Q: What is the target, and what is the starting binder?

A: The target is a TerB family tellurite resistance protein from Myxococcia, possibly just one domain of it. The binder is an 86-residue helical minibinder. Every structure and effect on binding here is a prediction model's presumably reasonable guess, and none is a measurement.

Target sequence: MNVTLTETERLTFGALLRTLIRLGGYTTPDEQEVVHSVVADLIEVPLGGNVGDVLAALLERSAERYKDDESVRAAADEVTRPEAREAIYGALYEISATETITTGESSVLDWLAARWNIRIQNADIPAG

Starting design: PNYKNMTEEEIRALAERQIQELLDIIDDNPDLTEEELDELEEEAYAKAKEMREILIENGFDDRVEVWQAFFSVVSVVNQRIEELRQ

Computed backbone of the complex, before any changes:
């Protein structure tokens, strides 16, 4: 929540988010509200801007930087700070958890957690 | 309507026209009720969902940035609505 991401870290988040959104769709108003809320918590929205525009620009810049699946996976290695890794992973997980996580989404998140050496702290979430 | 064999540029142009159509409705009707504004918001999401399906049908399922941008229509509509509520 209070982690300020570098430009590279923001673009990596955008690339991974693009992958997750492609797999999950997130096309209902409730799902979009979560995506926007999570993005607004992680990425600072400029004065006079709105989250939707910030999100669209982030996804566009990330698509320009990371043009294929190999480069998206390589983008994860560009994020080295543990606090940025945790913030990005937590944001992606929160978005994916809006409804039932699909097999594709689970595979991406599992791959990322392993690559970033993130312990699955969600073992405590089923209780609330 | 046949949305096959469209280029990405043509799909973007279609979506831009549909967003502008919603904004024009809001601008032309300053006395819209809260229910009517809610209906416009739902229509905006429906249009964004349709654009996603069109992109996928034409083989652009990897163009998330394109169809996700149209889910921002709610933010644009809400901003215009707030201006009317002033």
């Amino acid at each position: 929540m209070n982690v300020t991401l570098t430009e590279t870290e923001r673009l990596t988040f955008g690339a991974l988010l693009r992958t997750l959104i492609r797999l999950g769709g997130y096309t209902t108003p409730d799902e979009q509200e979560v995506v926007h809320s999570v993005v607004a918590d992680l990425i600072e929205v400029p004065l006079g801007g709105n989250v939707g525009d910030v999100l669209a620009a982030l996804l566009e810049r990330s698509a320009e930087r990371y043009k294929d699946d190999e480069s998206v996976r390589a983008a994860a290695d560009e994020v080295t700070r543990p606090e940025a890794r945790e913030a990005i992973y937590g944001a992606l997980y929160e978005i994916s958890a809006t409804e039932t996580i699909t097999t594709g989404e689970s595979s991406v998140l599992d791959w990322l957690a392993a690559r970033w050496n993130i312990r699955i702290q969600n073992a405590d979430i089923p209780a609330g | 309507p046949n949305y096959k064999n469209m280029t990405e540029e043509e799909i973007r142009a279609l979506a831009e026209r549909q967003i502008q159509e919603l904004l024009d409705i809001i601008d032309d009707n300053p006395d819209l009720t809260e229910e009517e504004l809610d209906e416009l918001e739902e229509e905006a999401y429906a249009k964004a969902k349709e654009m996603r399906e069109i992109l996928i049908e034409n083989g652009f399922d990897d163009r998330v940035e394109v169809w996700q941008a149209f889910f921002s229509v709610v933010s644009v509509v809400n901003q215009r609505i707030e201006e009317l509520r002033q």

Q: How does the starting design sit?

A: Mostly on its third helix. Binder Val64 and Trp67 lie against target Ile21 and Arg22, and Glu65 forms a salt bridge with target Arg18. Binder Gln68 hydrogen-bonds to target Gln32 beside Leu55 and Leu59, while Phe71 rests on target Thr27 and Gln32. From the second helix, Tyr45 reaches target Pro29 and Gln32.

Q: What happens with Trp67 to Val, Phe71 to Trp and Ser75 to Asp, all in the binder's third helix?

A: This mutant is predicted to weaken binding greatly, and it has no reliable placement on the target. Valine may be too small to cover target Ile21, Arg22 and Gly25 as tryptophan does, position 71 grows bulkier beside target Thr27 and Gln32, and Asp75 brings a charge near target Asn50. Any of these could be responsible.

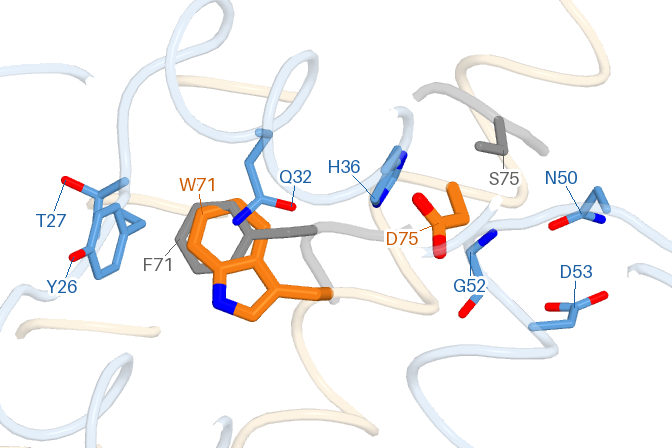
Phe71 to Trp and Ser75 to Asp, laid onto the earlier pose near target Thr27, Gln32, His36 and Asn50, with old side chains gray, new ones orange and target residues blue. The close-ups each come from a single predicted structure, whose polar contacts are dashed; the text follows the consensus of the predictions, so the two can differ.

Q: And Gln68 to Tyr?

A: It is expected to be a much stronger binder and becomes the working design. Like glutamine, tyrosine hydrogen-bonds to target Gln32 and touches Leu55 and Leu59, but it also packs against Ile21 and Gln32. The pose shifts, bringing binder Trp67 onto target Thr27. A ring with a polar tip probably suits this greasy patch with its polar rim.

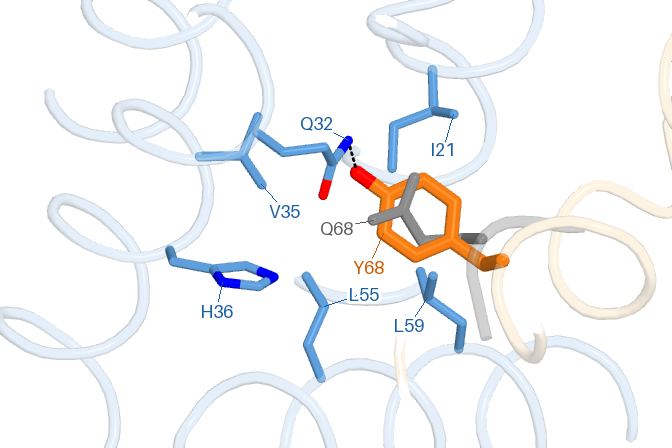
Gln68 to Tyr among target Ile21, Gln32, Leu55 and Leu59.

Q: What about Asp61 to Glu, Arg63 to Lys and Trp67 to Asn?

A: The calculation strongly disfavors them, so the Tyr68 design stays. The loop residues 61 and 63 only graze the target beforehand, whereas Trp67 covers target Ile21, Gly25 and Thr27. None of the replacements holds a lasting contact. The binder shifts, and its Val64 leaves target Ile21. Losing the large ring is a plausible cause, though this mutant cannot separate the mutations.

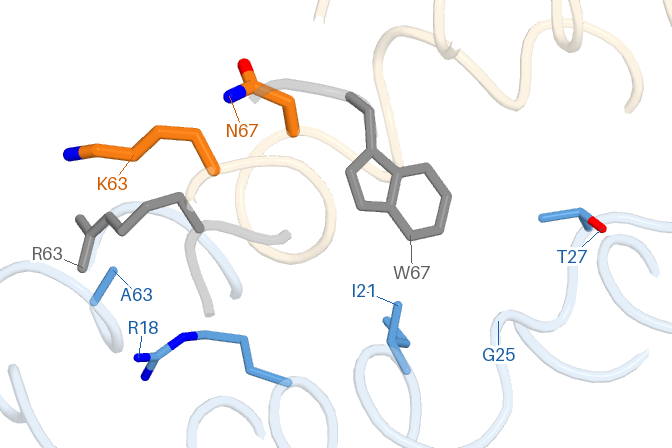
Trp67 to Asn and Arg63 to Lys, with target Arg18, Ile21, Gly25, Thr27 and Ala63.

Q: How do Tyr45 to Phe, Arg52 to Tyr and Ser75 to Asn fare?

A: They are predicted to weaken binding sharply, leaving no trustworthy pose. In the working design's second helix, Tyr45 lies on target Thr28, Pro29 and Gln32, and Arg52 hydrogen-bonds to the backbone of target Arg22. Ser75 only brushes the target. Removing a hydroxyl and a long, charged hydrogen-bond donor may unsettle the second helix's hold, but the blame cannot be assigned.

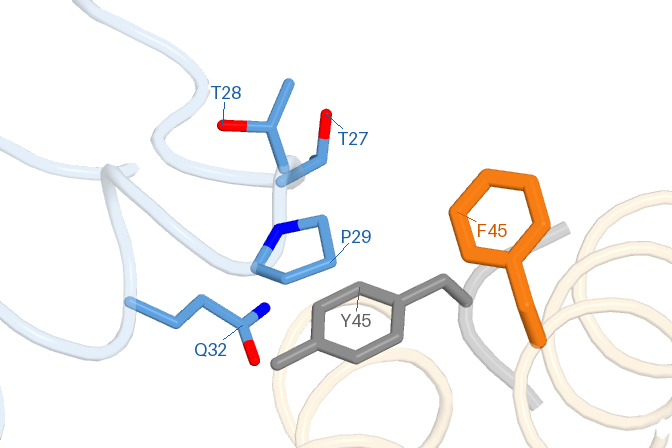
Tyr45 to Phe beside target Thr27, Thr28, Pro29 and Gln32.

Q: What does Arg63 to Lys do alone?

A: It is expected to be a far weaker binder. The arginine skims target Ala63, the lysine skims target Arg18, and binder Phe71 gains contact with target Thr27. These small differences do not explain the result.

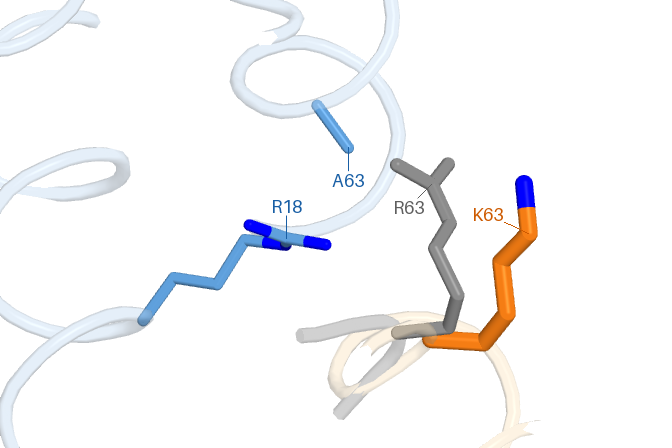
Arg63 to Lys near target Arg18 and Ala63.

Q: And Trp67 to Asn alone?

A: This is heavily disfavored by the calculation, with no dependable pose. A small polar amide presumably cannot replace the broad ring lying over target Ile21, Gly25 and Thr27. So either this mutation or Lys63 is enough for a large predicted loss.

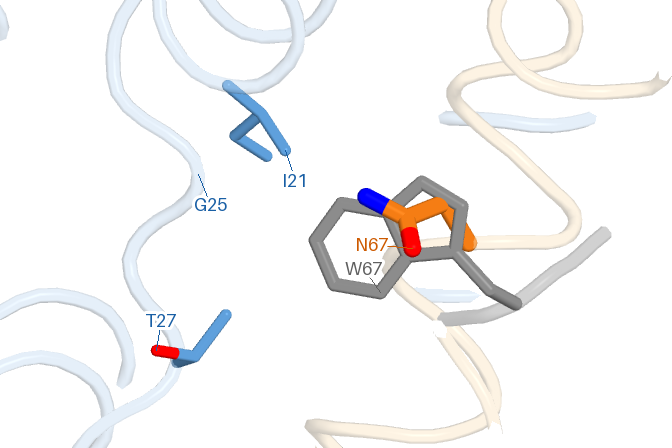
Trp67 to Asn next to target Ile21, Gly25 and Thr27.

Q: What comes of Tyr68 to Met, Phe71 to Gln and Ser75 to Asp?

A: The mutant is predicted to weaken binding severely, and its position becomes uncertain. Methionine is hydrophobic but cannot reproduce tyrosine's hydrogen bond to target Gln32. Glutamine removes the ring resting on that same residue, and Asp75 adds charge at the interface's edge. Losing both rings may matter most, though neither loss is isolated.

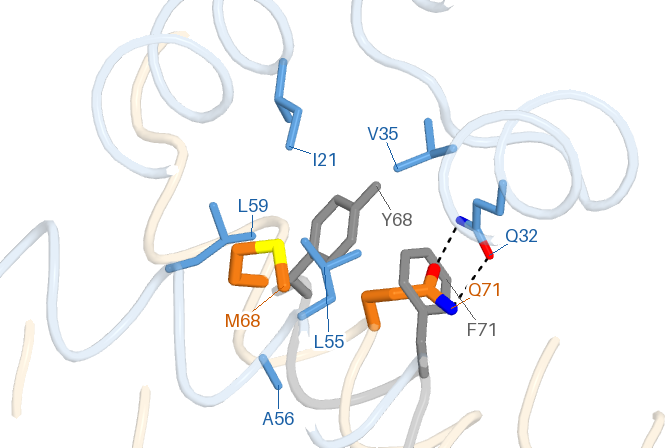
Tyr68 to Met and Phe71 to Gln, with target Ile21, Gln32, Leu55 and Leu59.

Q: What about Arg52 to Asp?

A: A much weaker binder is expected, with no convincing pose. Arginine reaches from the second helix to the backbone of target Arg22. Aspartate is shorter, oppositely charged and unable to donate that hydrogen bond, which probably accounts for the loss.

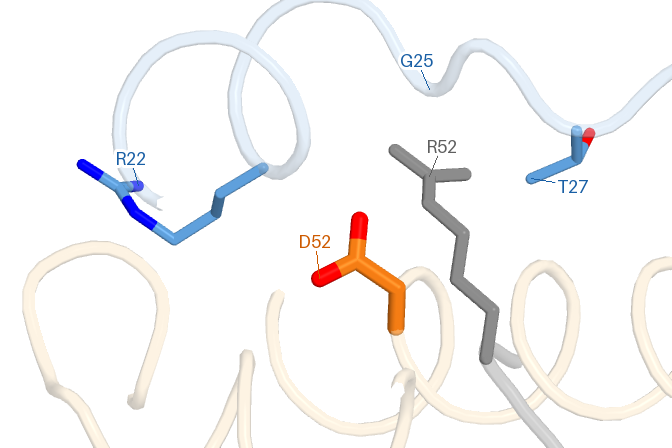
Arg52 to Asp near target Arg22, Gly25 and Thr27.

Q: And Arg52 to Gln with Asp61 to Thr and Arg63 to Gln?

A: The calculation strongly disfavors this mutant and cannot place it confidently. Glutamine can donate a hydrogen bond, but at position 52 it may lack the reach or charge to engage the backbone of target Arg22. The marginal loop contacts could also be affected, and Arg63 is already known to be sensitive. The Tyr68 design remains the working design.

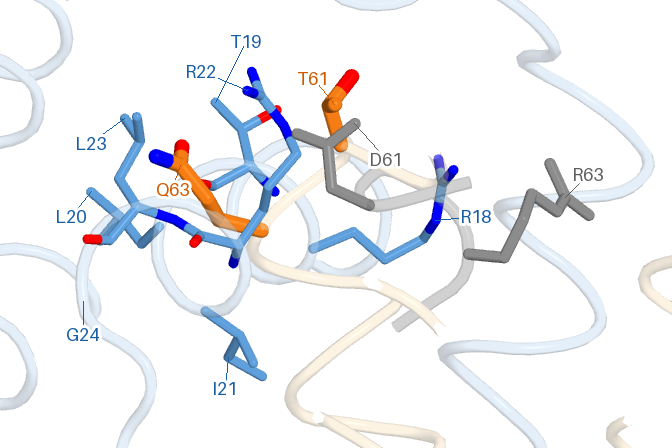
Arg63 to Gln and Asp61 to Thr, laid onto the earlier pose near target Arg18, Ile21 and Arg22.

Q: What happens with Val64 to Pro, Val76 to Asn and Asn78 to Lys?

A: Together they are predicted to strengthen binding, and all three enter the working design. Pro64 keeps valine's contacts with target Ile21 and Arg22 and adds Arg18. It sits at the start of the third helix, where proline is generally well tolerated. Asn76 lightly touches target Asn50 and Asp53, where valine has no stable contact, and position 78 stays clear of the target. Binder Tyr68 also gains a hydrogen bond to the backbone of target Gly25. No single mutation can take the credit.

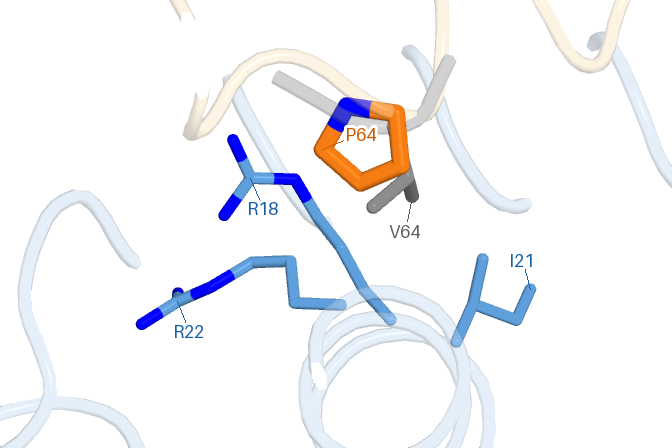
Val64 to Pro against target Arg18, Ile21 and Arg22.

Q: How does Arg63 to Lys behave in this background?

A: It is again expected to be a far weaker binder. Arg63 sits near the like-charged target Arg18, while lysine makes no consistent contact. Binder Asp62 comes away from target Arg22, and contacts around target Asn50 and Gly52 rearrange. Arginine may help shape the binder's loop, but the contacts give no clear reason.

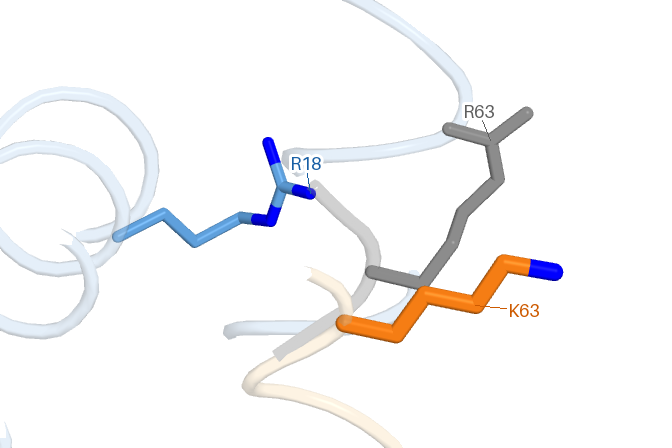
Arg63 to Lys beside target Arg18.

Q: What about Gln79 to Ile?

A: It is disfavored by the calculation and is not kept. Late in the third helix, glutamine brushes target Gly48, Gly49 and Asn50, whereas isoleucine brushes only Gly49. A new salt bridge from binder Lys78 to target Glu33 does not compensate. This target loop offers mostly backbone and polar groups, which probably suit an amide better than a hydrocarbon.

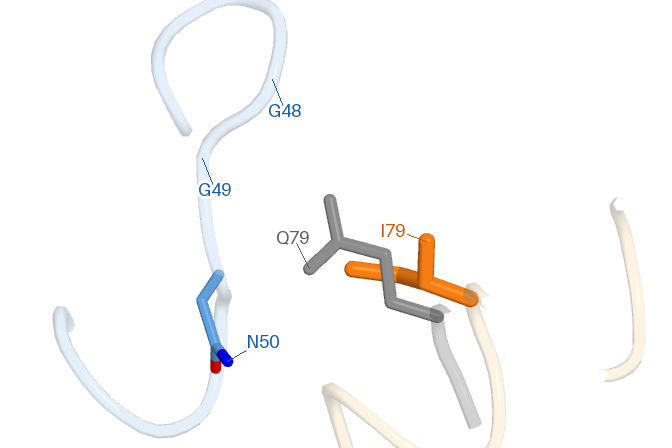
Gln79 to Ile by target Gly48, Gly49 and Asn50.

Q: And Ile19 to Lys, in the first helix?

A: This mutation is predicted to strengthen binding and joins the working design. Isoleucine makes no lasting contact, but lysine forms a salt bridge with target Asp53, likely helped by its length and positive charge. Binder Arg12 also meets target Glu60, and binder Arg52 and Phe71 settle on target Thr27 as Trp67 leaves it.

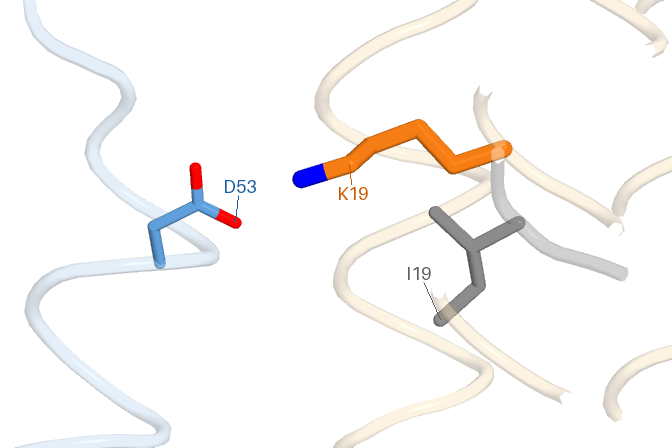
Ile19 to Lys near target Asp53, with the old binder laid onto the new pose.

Q: What do Lys19 to Arg, Asn76 to Gln and Gln79 to Glu do?

A: They are expected to make a much weaker binder. Arg19 preserves the salt bridge with target Asp53, so suspicion falls on the other two. In the working design, Asn76 now hydrogen-bonds to target Asn50 and Asp53, and Gln79 to Asn50 and the Gly49 backbone. The longer Gln76 only grazes Asn50, and Glu79 loses contact. Both side-chain length and the ability to donate hydrogen bonds may matter here.

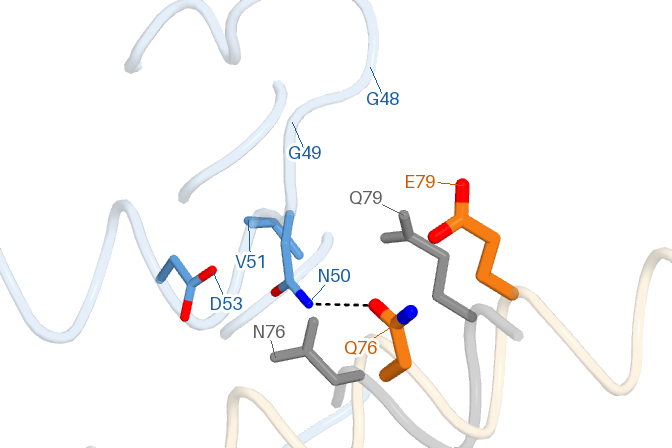
Gln79 to Glu and Asn76 to Gln, with target Gly49, Asn50 and Asp53.

Q: What about Ser72 to Glu?

A: It is predicted to weaken binding substantially. The small serine sits lightly by target Asn50, Gly52, Asp53 and Ala56. Glutamate presses a negative charge against Asp53, and the binder loses both Lys19's salt bridge to that residue and Asn76's hydrogen bond to target Asn50. Repulsion and crowding are the likely causes.

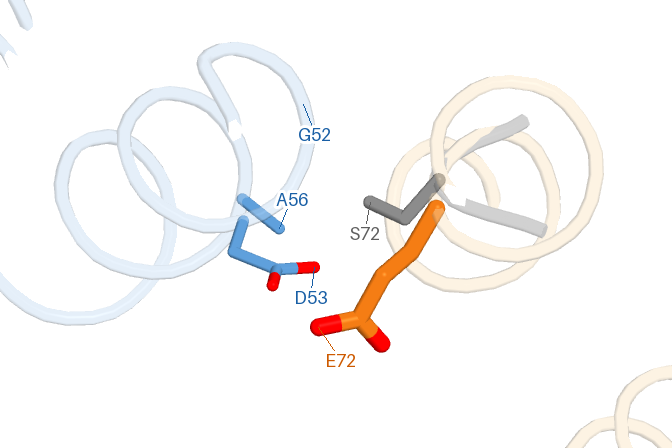
Ser72 to Glu beside target Gly52, Asp53 and Ala56.

Q: And Tyr45 to Gln, Glu65 to Val and Phe71 to Glu?

A: This mutant is strongly disfavored by the calculation. Gln45 still touches target Pro29 but gives up Thr28 and tyrosine's hydrogen bond to the Thr27 backbone. Val65 stays on target Leu59 and Glu60 but loses the salt bridge with Arg18. Glu71 retains target Gln32 but not Thr27. Each loss could contribute.

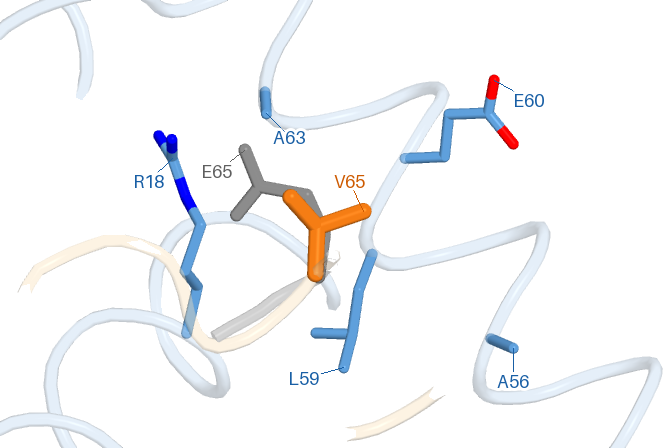
Glu65 to Val among target Arg18, Leu59, Glu60 and Ala63.

Q: Which design comes out best overall?

A: The one carrying Ile19 to Lys, Val64 to Pro, Gln68 to Tyr, Val76 to Asn and Asn78 to Lys. It is expected to be a far stronger binder than the start, and its interface is predicted with confidence.

Final design: PNYKNMTEEEIRALAERQKQELLDIIDDNPDLTEEELDELEEEAYAKAKEMREILIENGFDDRPEVWYAFFSVVSNVKQRIEELRQ

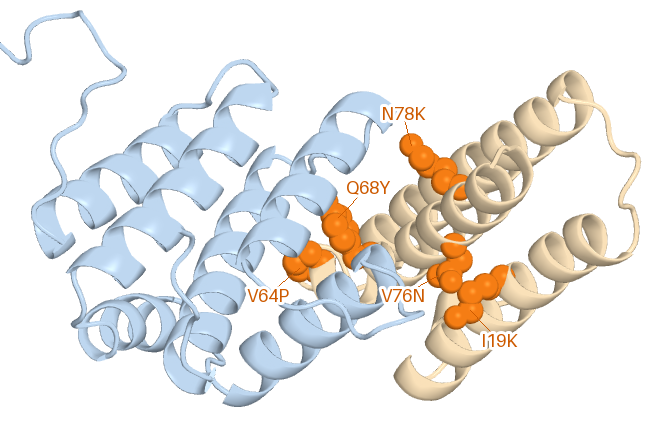
The final complex, with the target pale blue, the binder pale orange and side chains that differ from the start as orange spheres.

Q: What does this target want from a binder?

A: The predictions favor an aromatic center on the third helix. Tyr68 covers target Ile21, Leu55 and Leu59 while hydrogen-bonding to Gln32, and Trp67 adds a broad ring against Ile21. Around it, they favor a long positive residue at 19 for target Asp53, and arginine at 52 and 63, although the reason at 63 is unclear.

Support is less direct for the rings of Tyr45 and Phe71 around target Thr27, for Pro64 and the acidic Glu65 against target Arg18, and for Asn76 at target Asn50, since these change only alongside other mutations. Gln79 supplies another amide for the target's Gly49 and Asn50 loop.

The predictions argue against shrinking Trp67, putting an acid at 52 or a hydrophobic residue at 79, and swapping Arg63 even for lysine. They also favor keeping position 72 small and neutral, with no negative charge facing target Asp53.